Engineer: The target is Lipocalin-like domain-containing protein: MRLKIAALALALSVATPAFSQESPIIGAWRMRSLEAGAEGNLKPVPYSGQVIFTEAGTLSVQAQNPDAKAPDTLYTANGYEAYYGPVAINDQDKTFVITIESSLVRNLVGKSMKRKFEVSDNKLVLTPDNPAEGWRVTYERY

The starting minibinder is: DEELSEDLEILMNQVAMVLSSGSPDAPEEALDMAKDFAKRHGLSKERYKRLVRQVMRLIERYQQ

This is the structural model for those sequences.
């Protein structure tokens, strides 16, 4: 009788891993600054925007340069950046990969982009996986 | 050739972002970035002149 009770206790320990599911970057984040330029000499660029990481495993980005005369980047059309798609977050490596499902800039559709992140308290910092891209964006949690 | 084309695309995106800063130093910074790119990739004089023309066209477009 006593030996069969011990075997039942082992079965209960297998059912616990489902509780650690959320990444600290899940949520809605307001852009506070964008810096861009040559690697090692980044300077402020006056963008506004937001990024949203959902529990459903999606990412949504919007950003705007308020200067109507500013040149478009690879990500903007008429000064506006907008895209969304599935996101794979790796909290151990502090990276994520967005695969763009829909975008204002149409030639981004189907592309995947890898970003590094740092998160602490209410601050989120994103940088490119390739530092030669020369940008750094800082967000605050909504 | 495709690798150089991707790196050039990155450079031109960086140039666009720097010029969008509104800084009076941005045109000089953009040209310095093109110069450093040319050194890193060993561009011929002809390719370097072509790159500088592309950057100058962006500078002229967005100064107006």

Analyst: Every structure here is modelled, and every effect on binding comes from a computed assessment of the interface rather than from an experiment.

Engineer: What does N13G/A16S do to the binder?

Analyst: It is expected to reduce affinity sharply. In the parent, the best design so far, N13 hydrogen-bonds to the backbone of target L74 and A16 rests on target T73. The mutant has no reliable pose. Glycine cannot make that side-chain bond and may also loosen helix 1.

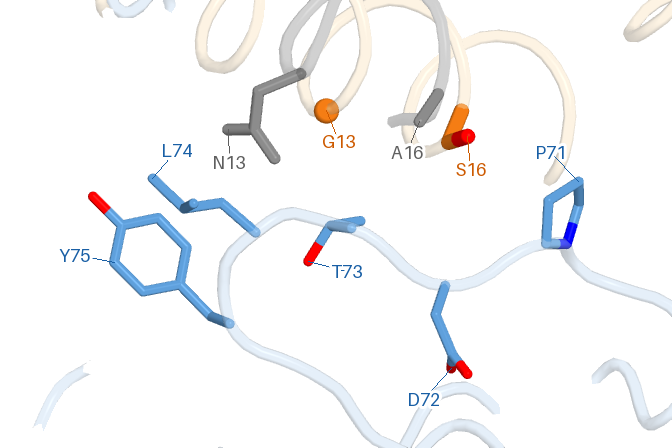
N13G/A16S beside target T73 and L74, with old side chains gray, new ones orange and target residues blue. Dashes in these pictures mark polar contacts in a single prediction; only those that persist from model to model count as bonds in the text.

Engineer: And N13I/E29Q?

Analyst: It scores far below the parent. Isoleucine cannot keep N13's hydrogen bond, and glutamine lacks the charge behind E29's salt bridge from helix 2 to target K43. Either loss could matter, but the new contacts are uncertain.

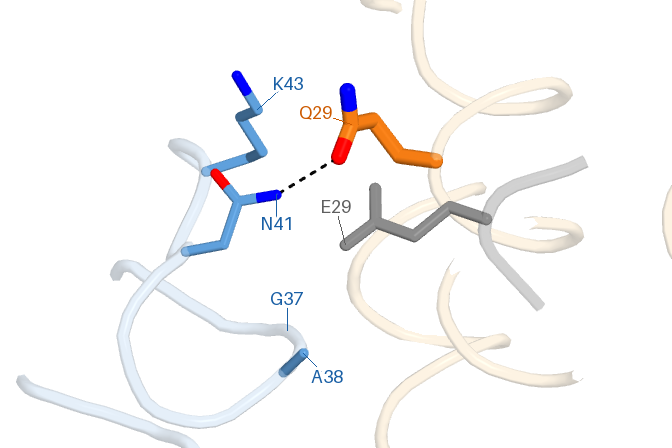
E29Q near target N41 and K43.

Engineer: What about Q14Y/Y62S?

Analyst: This is a much poorer predicted binder, with no dependable placement. Q14 hydrogen-bonds to the backbone of target A132 and E133, while Y62 in helix 3 lies against target K69, A70 and P71. Tyrosine may crowd the first site, and serine may leave the second uncovered.

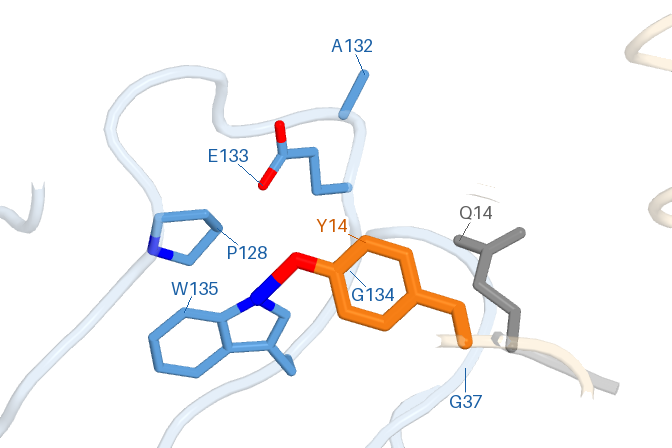
Q14Y beside target A132, E133 and G134.

Engineer: How does I10L/S20T fare?

Analyst: The predicted effect is negative. In the parent's helix 1, I10 leans on target E133 and S20 grazes target residues including V45 and N65. Both changes are conservative, and without a trustworthy pose the cause is unclear.

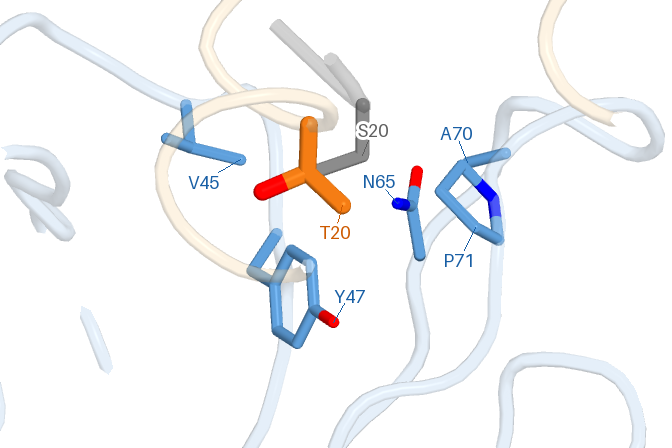
S20T among target V45, Y47, N65 and P71.

Engineer: And M17V/M33R?

Analyst: It is predicted to bind more weakly. M17 reaches from helix 1 to target A36, T73 and W135, while M33 in helix 2 skims target G37 and A38. Valine may be too short to replace M17, though the mutant's geometry is unresolved.

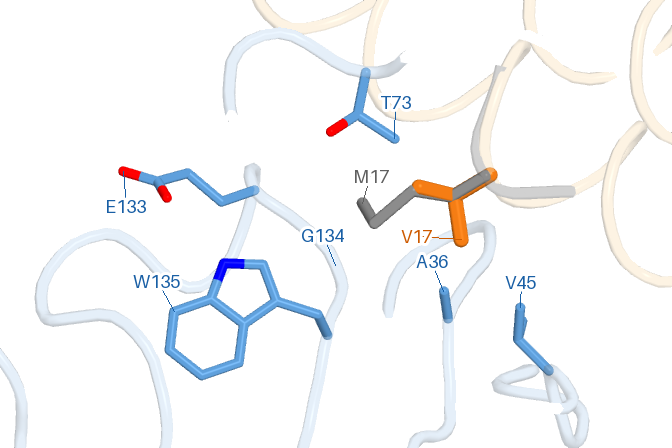
M17V overlaid on the parent's pose, near target A36, T73 and W135.

Engineer: What happens with Q14E/L19R?

Analyst: Predicted affinity falls steeply, and no clear pose emerges. Unlike Q14, glutamate cannot donate hydrogen bonds to the target backbone, and target E133 may repel it. Arginine adds a charge where L19 only brushes target P71.

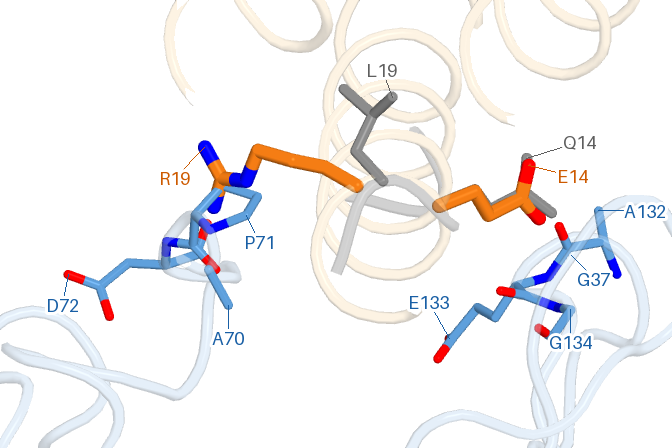
Q14E/L19R overlaid on the parent's pose, near target P71, A132 and E133.

Engineer: And L19W/S21M?

Analyst: The predicted effect is strongly negative. L19 sits at the edge of target P71, and S21 lightly meets target P44, V45 and P46. The larger side chains may not fit, but there is no firm model to show it.

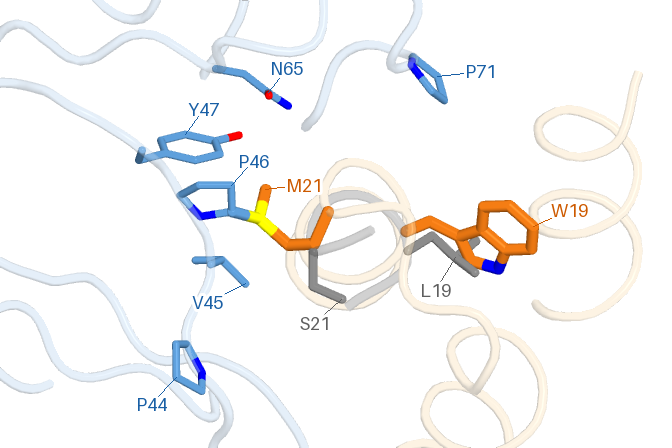
L19W/S21M near target P44, V45, P46 and P71.

Engineer: What about Q14L/S21T?

Analyst: It is expected to enhance affinity greatly and becomes the parent. L14 trades glutamine's hydrogen bonds for packing against target G37, E133 and G134, and T21 settles against target K43. Binder I10 also gains contact with target A132, and binder S23 hydrogen-bonds to target K43. Glycines leave backbone exposed, which leucine plausibly covers well, but neither change can take the credit alone.

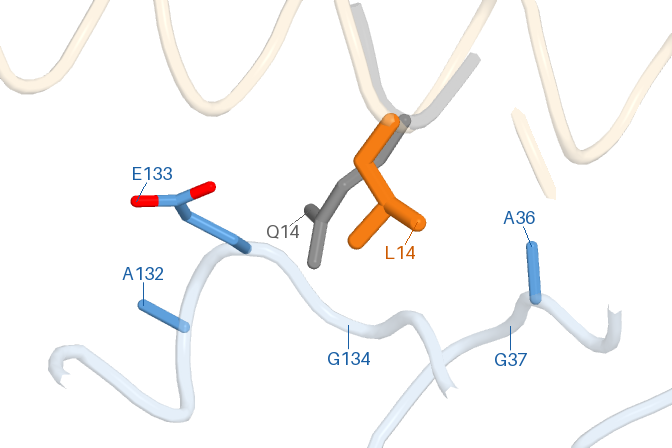
Q14L beside target G37, E133 and G134.

Engineer: From there, what does L14D/L19V do?

Analyst: It scores far below the new parent and cannot be placed reliably. L19 has no consistent target contact, so the likelier cause is replacing L14's nonpolar packing with a negative charge beside target E133.

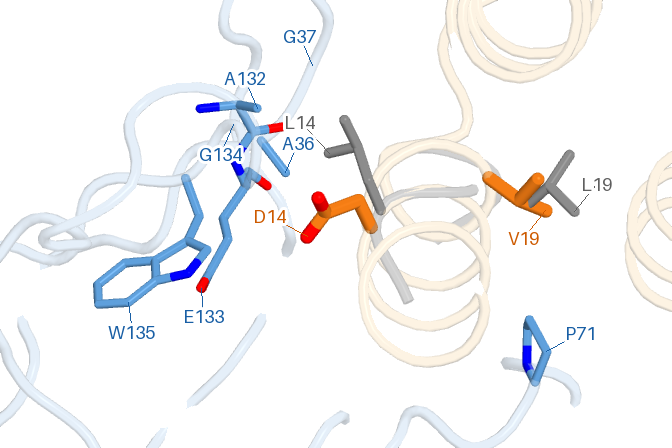
L14D/L19V with target G37, P71, E133 and G134.

Engineer: And I10S/L58Y?

Analyst: This is a poorer predicted binder. Serine gives up most of I10's contact with target A132 and E133. In helix 3, Y58 presses on target P71, which leucine only grazes, and hydrogen-bonds to the backbone of target D72. However, binder N13 and A16 lose their hold on target L74 and T73, and the losses seem to outweigh the gains.

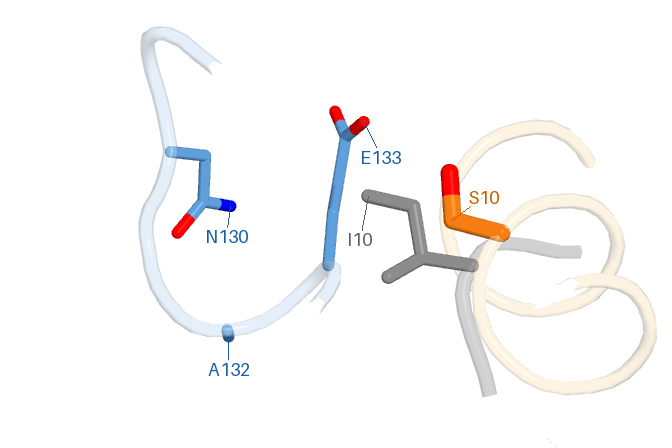
I10S near target N130, A132 and E133.

Engineer: How about V18Q/E29Q?

Analyst: It is predicted to bind much more weakly, in no definite orientation. E29Q again removes the charge that pairs with target K43, while V18Q puts a polar group where valine just reaches target G37. Their effects cannot be separated.

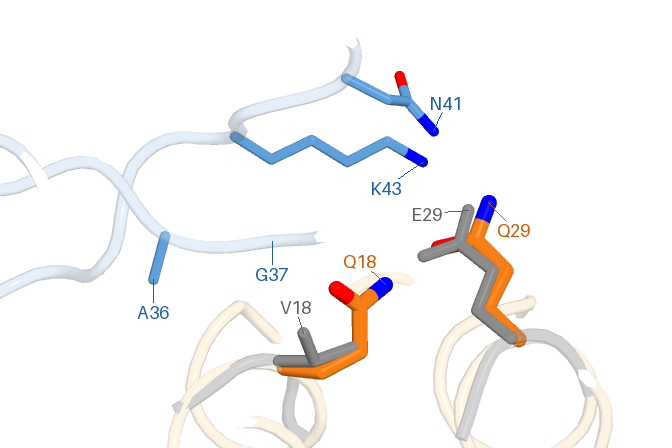
V18Q/E29Q near target G37, N41 and K43.

Engineer: What does L14Q/R61A give?

Analyst: A large drop in predicted affinity, with no convincing pose. R61 in helix 3 has only marginal contact with target K69, so this suggests, without proving, that L14's packing on target G37, E133 and G134 matters.

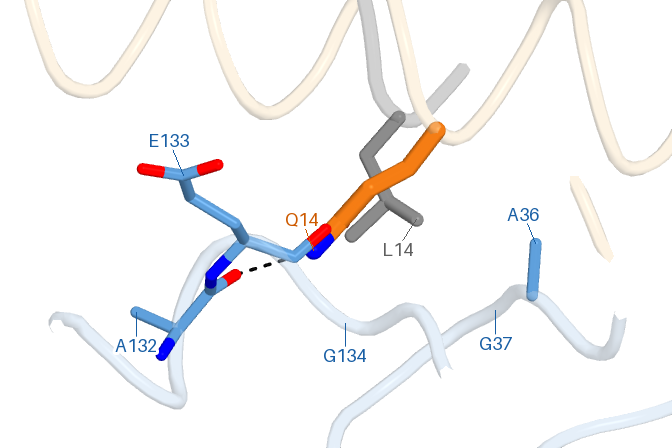
L14Q beside target G37, A132, E133 and G134.

Engineer: And L19Y/L58M?

Analyst: It scores below the parent. Neither residue at binder position 19 engages the target steadily, and M58 meets target P71 more fully than leucine does. The contacts don't explain the decline.

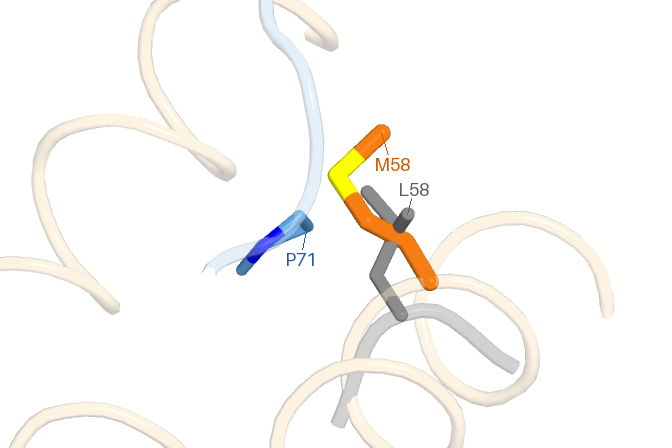
L58M beside target P71.

Engineer: What about E9M/N13Y?

Analyst: It is expected to reduce affinity greatly. Binder E9 and N13 both lie against target L74. Tyrosine is probably too large to reproduce N13's bond to that residue's backbone, although the mutant's arrangement is uncertain.

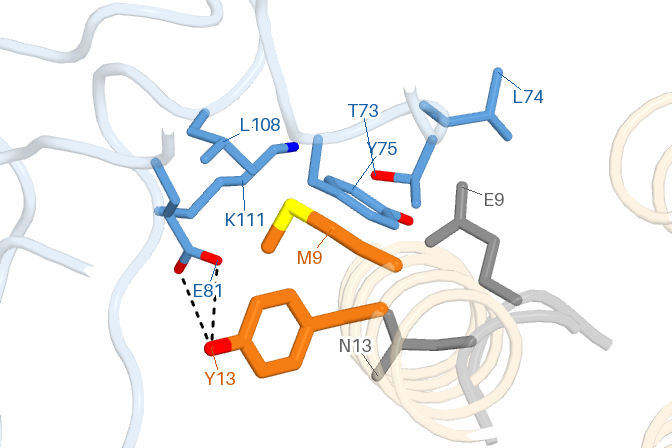
E9M/N13Y near target T73, L74 and Y75.

Engineer: How does D36K/R61K fare?

Analyst: The predicted effect is positive, and this mutant becomes the parent. D36 in helix 2 has no stable target partner, whereas K36 forms a salt bridge with target E39. Binder L14 also picks up target A38. K61, like arginine, only skims target K69, so the charge reversal is the likelier contributor, though it is not isolated.

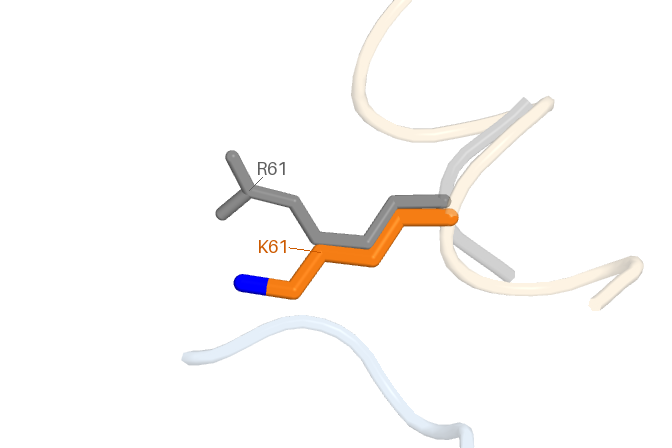
R61K, with no target residue close enough to be drawn.

Engineer: And E9Q/L14F on that parent?

Analyst: It is a far poorer predicted binder, and the pose shifts. F14 meets target W135 instead of leucine's patch, and Q9 keeps only a faint touch on target L74. Binder M17 loses target A36 and W135, while binder D7 approaches the like-charged target E133. The ring may be too bulky for leucine's site.

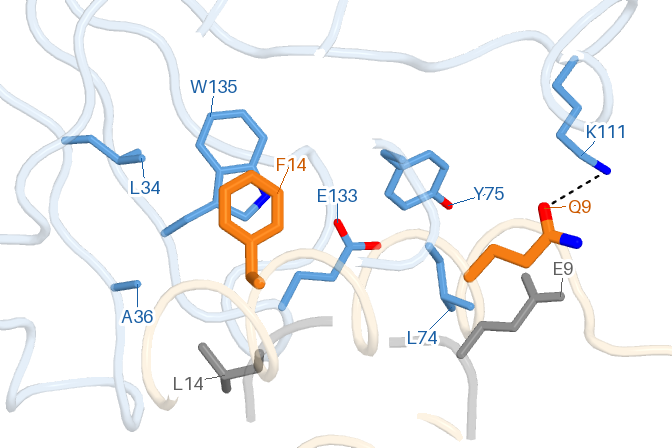
E9Q/L14F with target L74, Y75, E133 and W135.

Engineer: What happens with T21L/Y62G?

Analyst: It scores far below the parent. L21 keeps threonine's contact with target K43 and adds target V45, but G62 loses nearly all of tyrosine's packing on target K69, A70 and P71. Uncovering that loop is the probable cost.

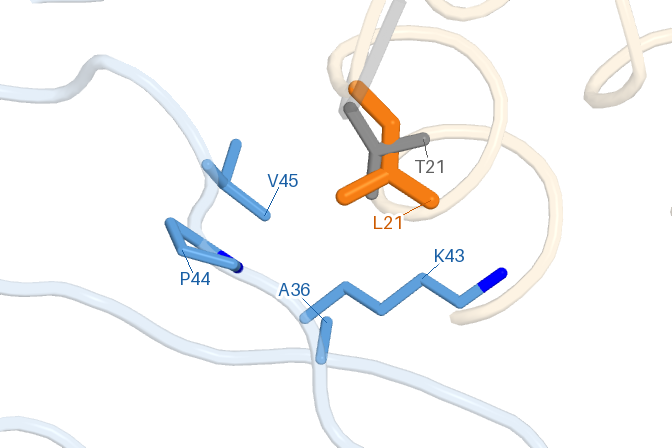
T21L beside target K43, P44 and V45.

Engineer: And E9M/E29M?

Analyst: The predicted effect is strongly negative. M9 still rests on target L74, and M29 lies against target K43, which E29 only brushes in this parent. Binder D25 gains a salt bridge to that lysine, while binder L14 loses target A38. These contacts hardly account for so large a drop.

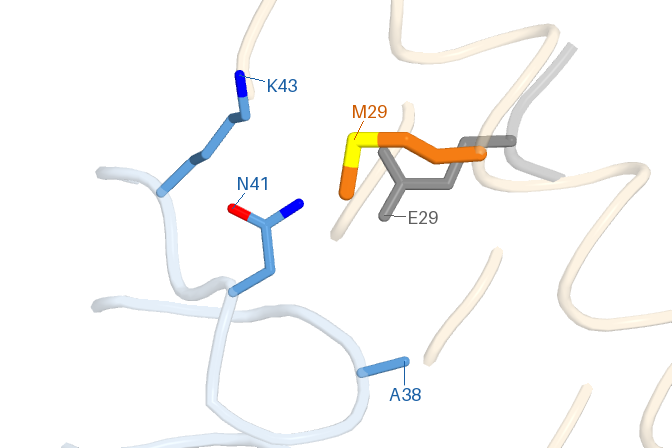
E29M near target A38, N41 and K43.

Engineer: What about I10V/V18M?

Analyst: It is predicted to bind more weakly. V10 keeps target A132 and E133, and M18 contacts target G37 more fully than valine does. Yet binder L14 and M33 both lose target A38, and binder K36 loses its bridge to target E39. The longer methionine may be nudging that loop away.

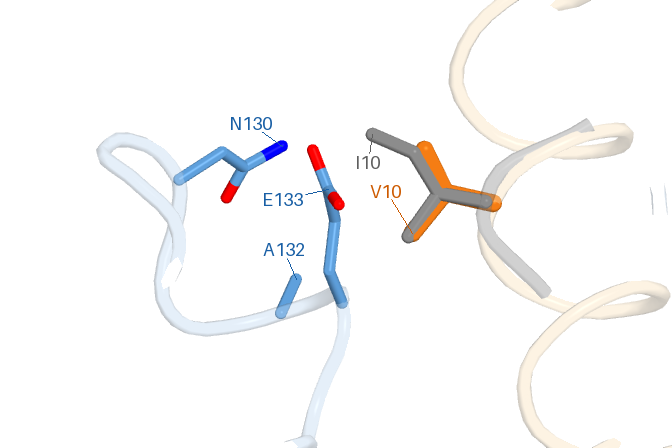
I10V near target N130, A132 and E133.

Engineer: Which design is best overall?

Analyst: The one carrying Q14L/S21T/D36K/R61K, which has a confidently modelled interface and is predicted to bind far more tightly than the start: DEELSEDLEILMNLVAMVLSTGSPDAPEEALDMAKKFAKRHGLSKERYKRLVRQVMRLIEKYQQ

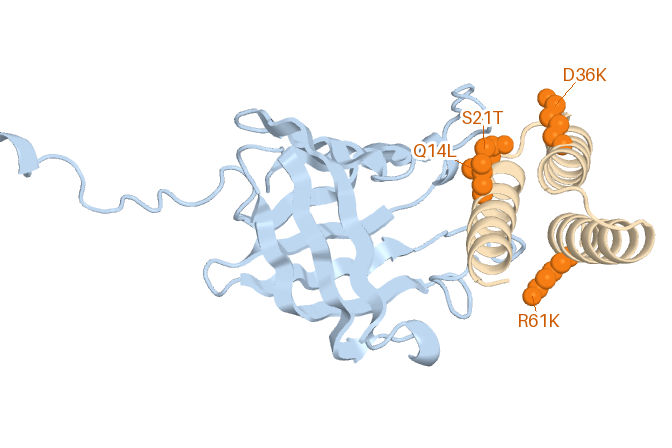
The whole final complex, target pale blue and binder pale orange, with the side chains changed by Q14L/S21T/D36K/R61K as orange spheres.

Engineer: What does this target want from a binder?

Analyst: The predictions favor a helix 1 that lays moderately sized nonpolar side chains on a site made mostly of loops. Binder L14 covers target G37, A38, E133 and G134, binder I10 meets target A132 and E133, and binder M17 reaches target A36 and W135. Small or polar residues complete that face: E9 and the hydrogen-bonding N13 at target L74, A16 at target T73, S20 bonded to target N65, and T21 at target K43. From the other helices, they favor M33 against target A38, a positive K36 opposite target E39, and an aromatic Y62 over target K69, A70 and P71.

Since the changes come in pairs, each single-position preference is an inference. With that limit, the predictions argue against polar, acidic or aromatic residues at binder position 14, replacing N13 or the glutamates at 9 and 29, and shrinking I10, M17 or Y62. Extra contact from larger side chains at 18 or 58 brings no predicted net gain in mutants that lose established contacts elsewhere.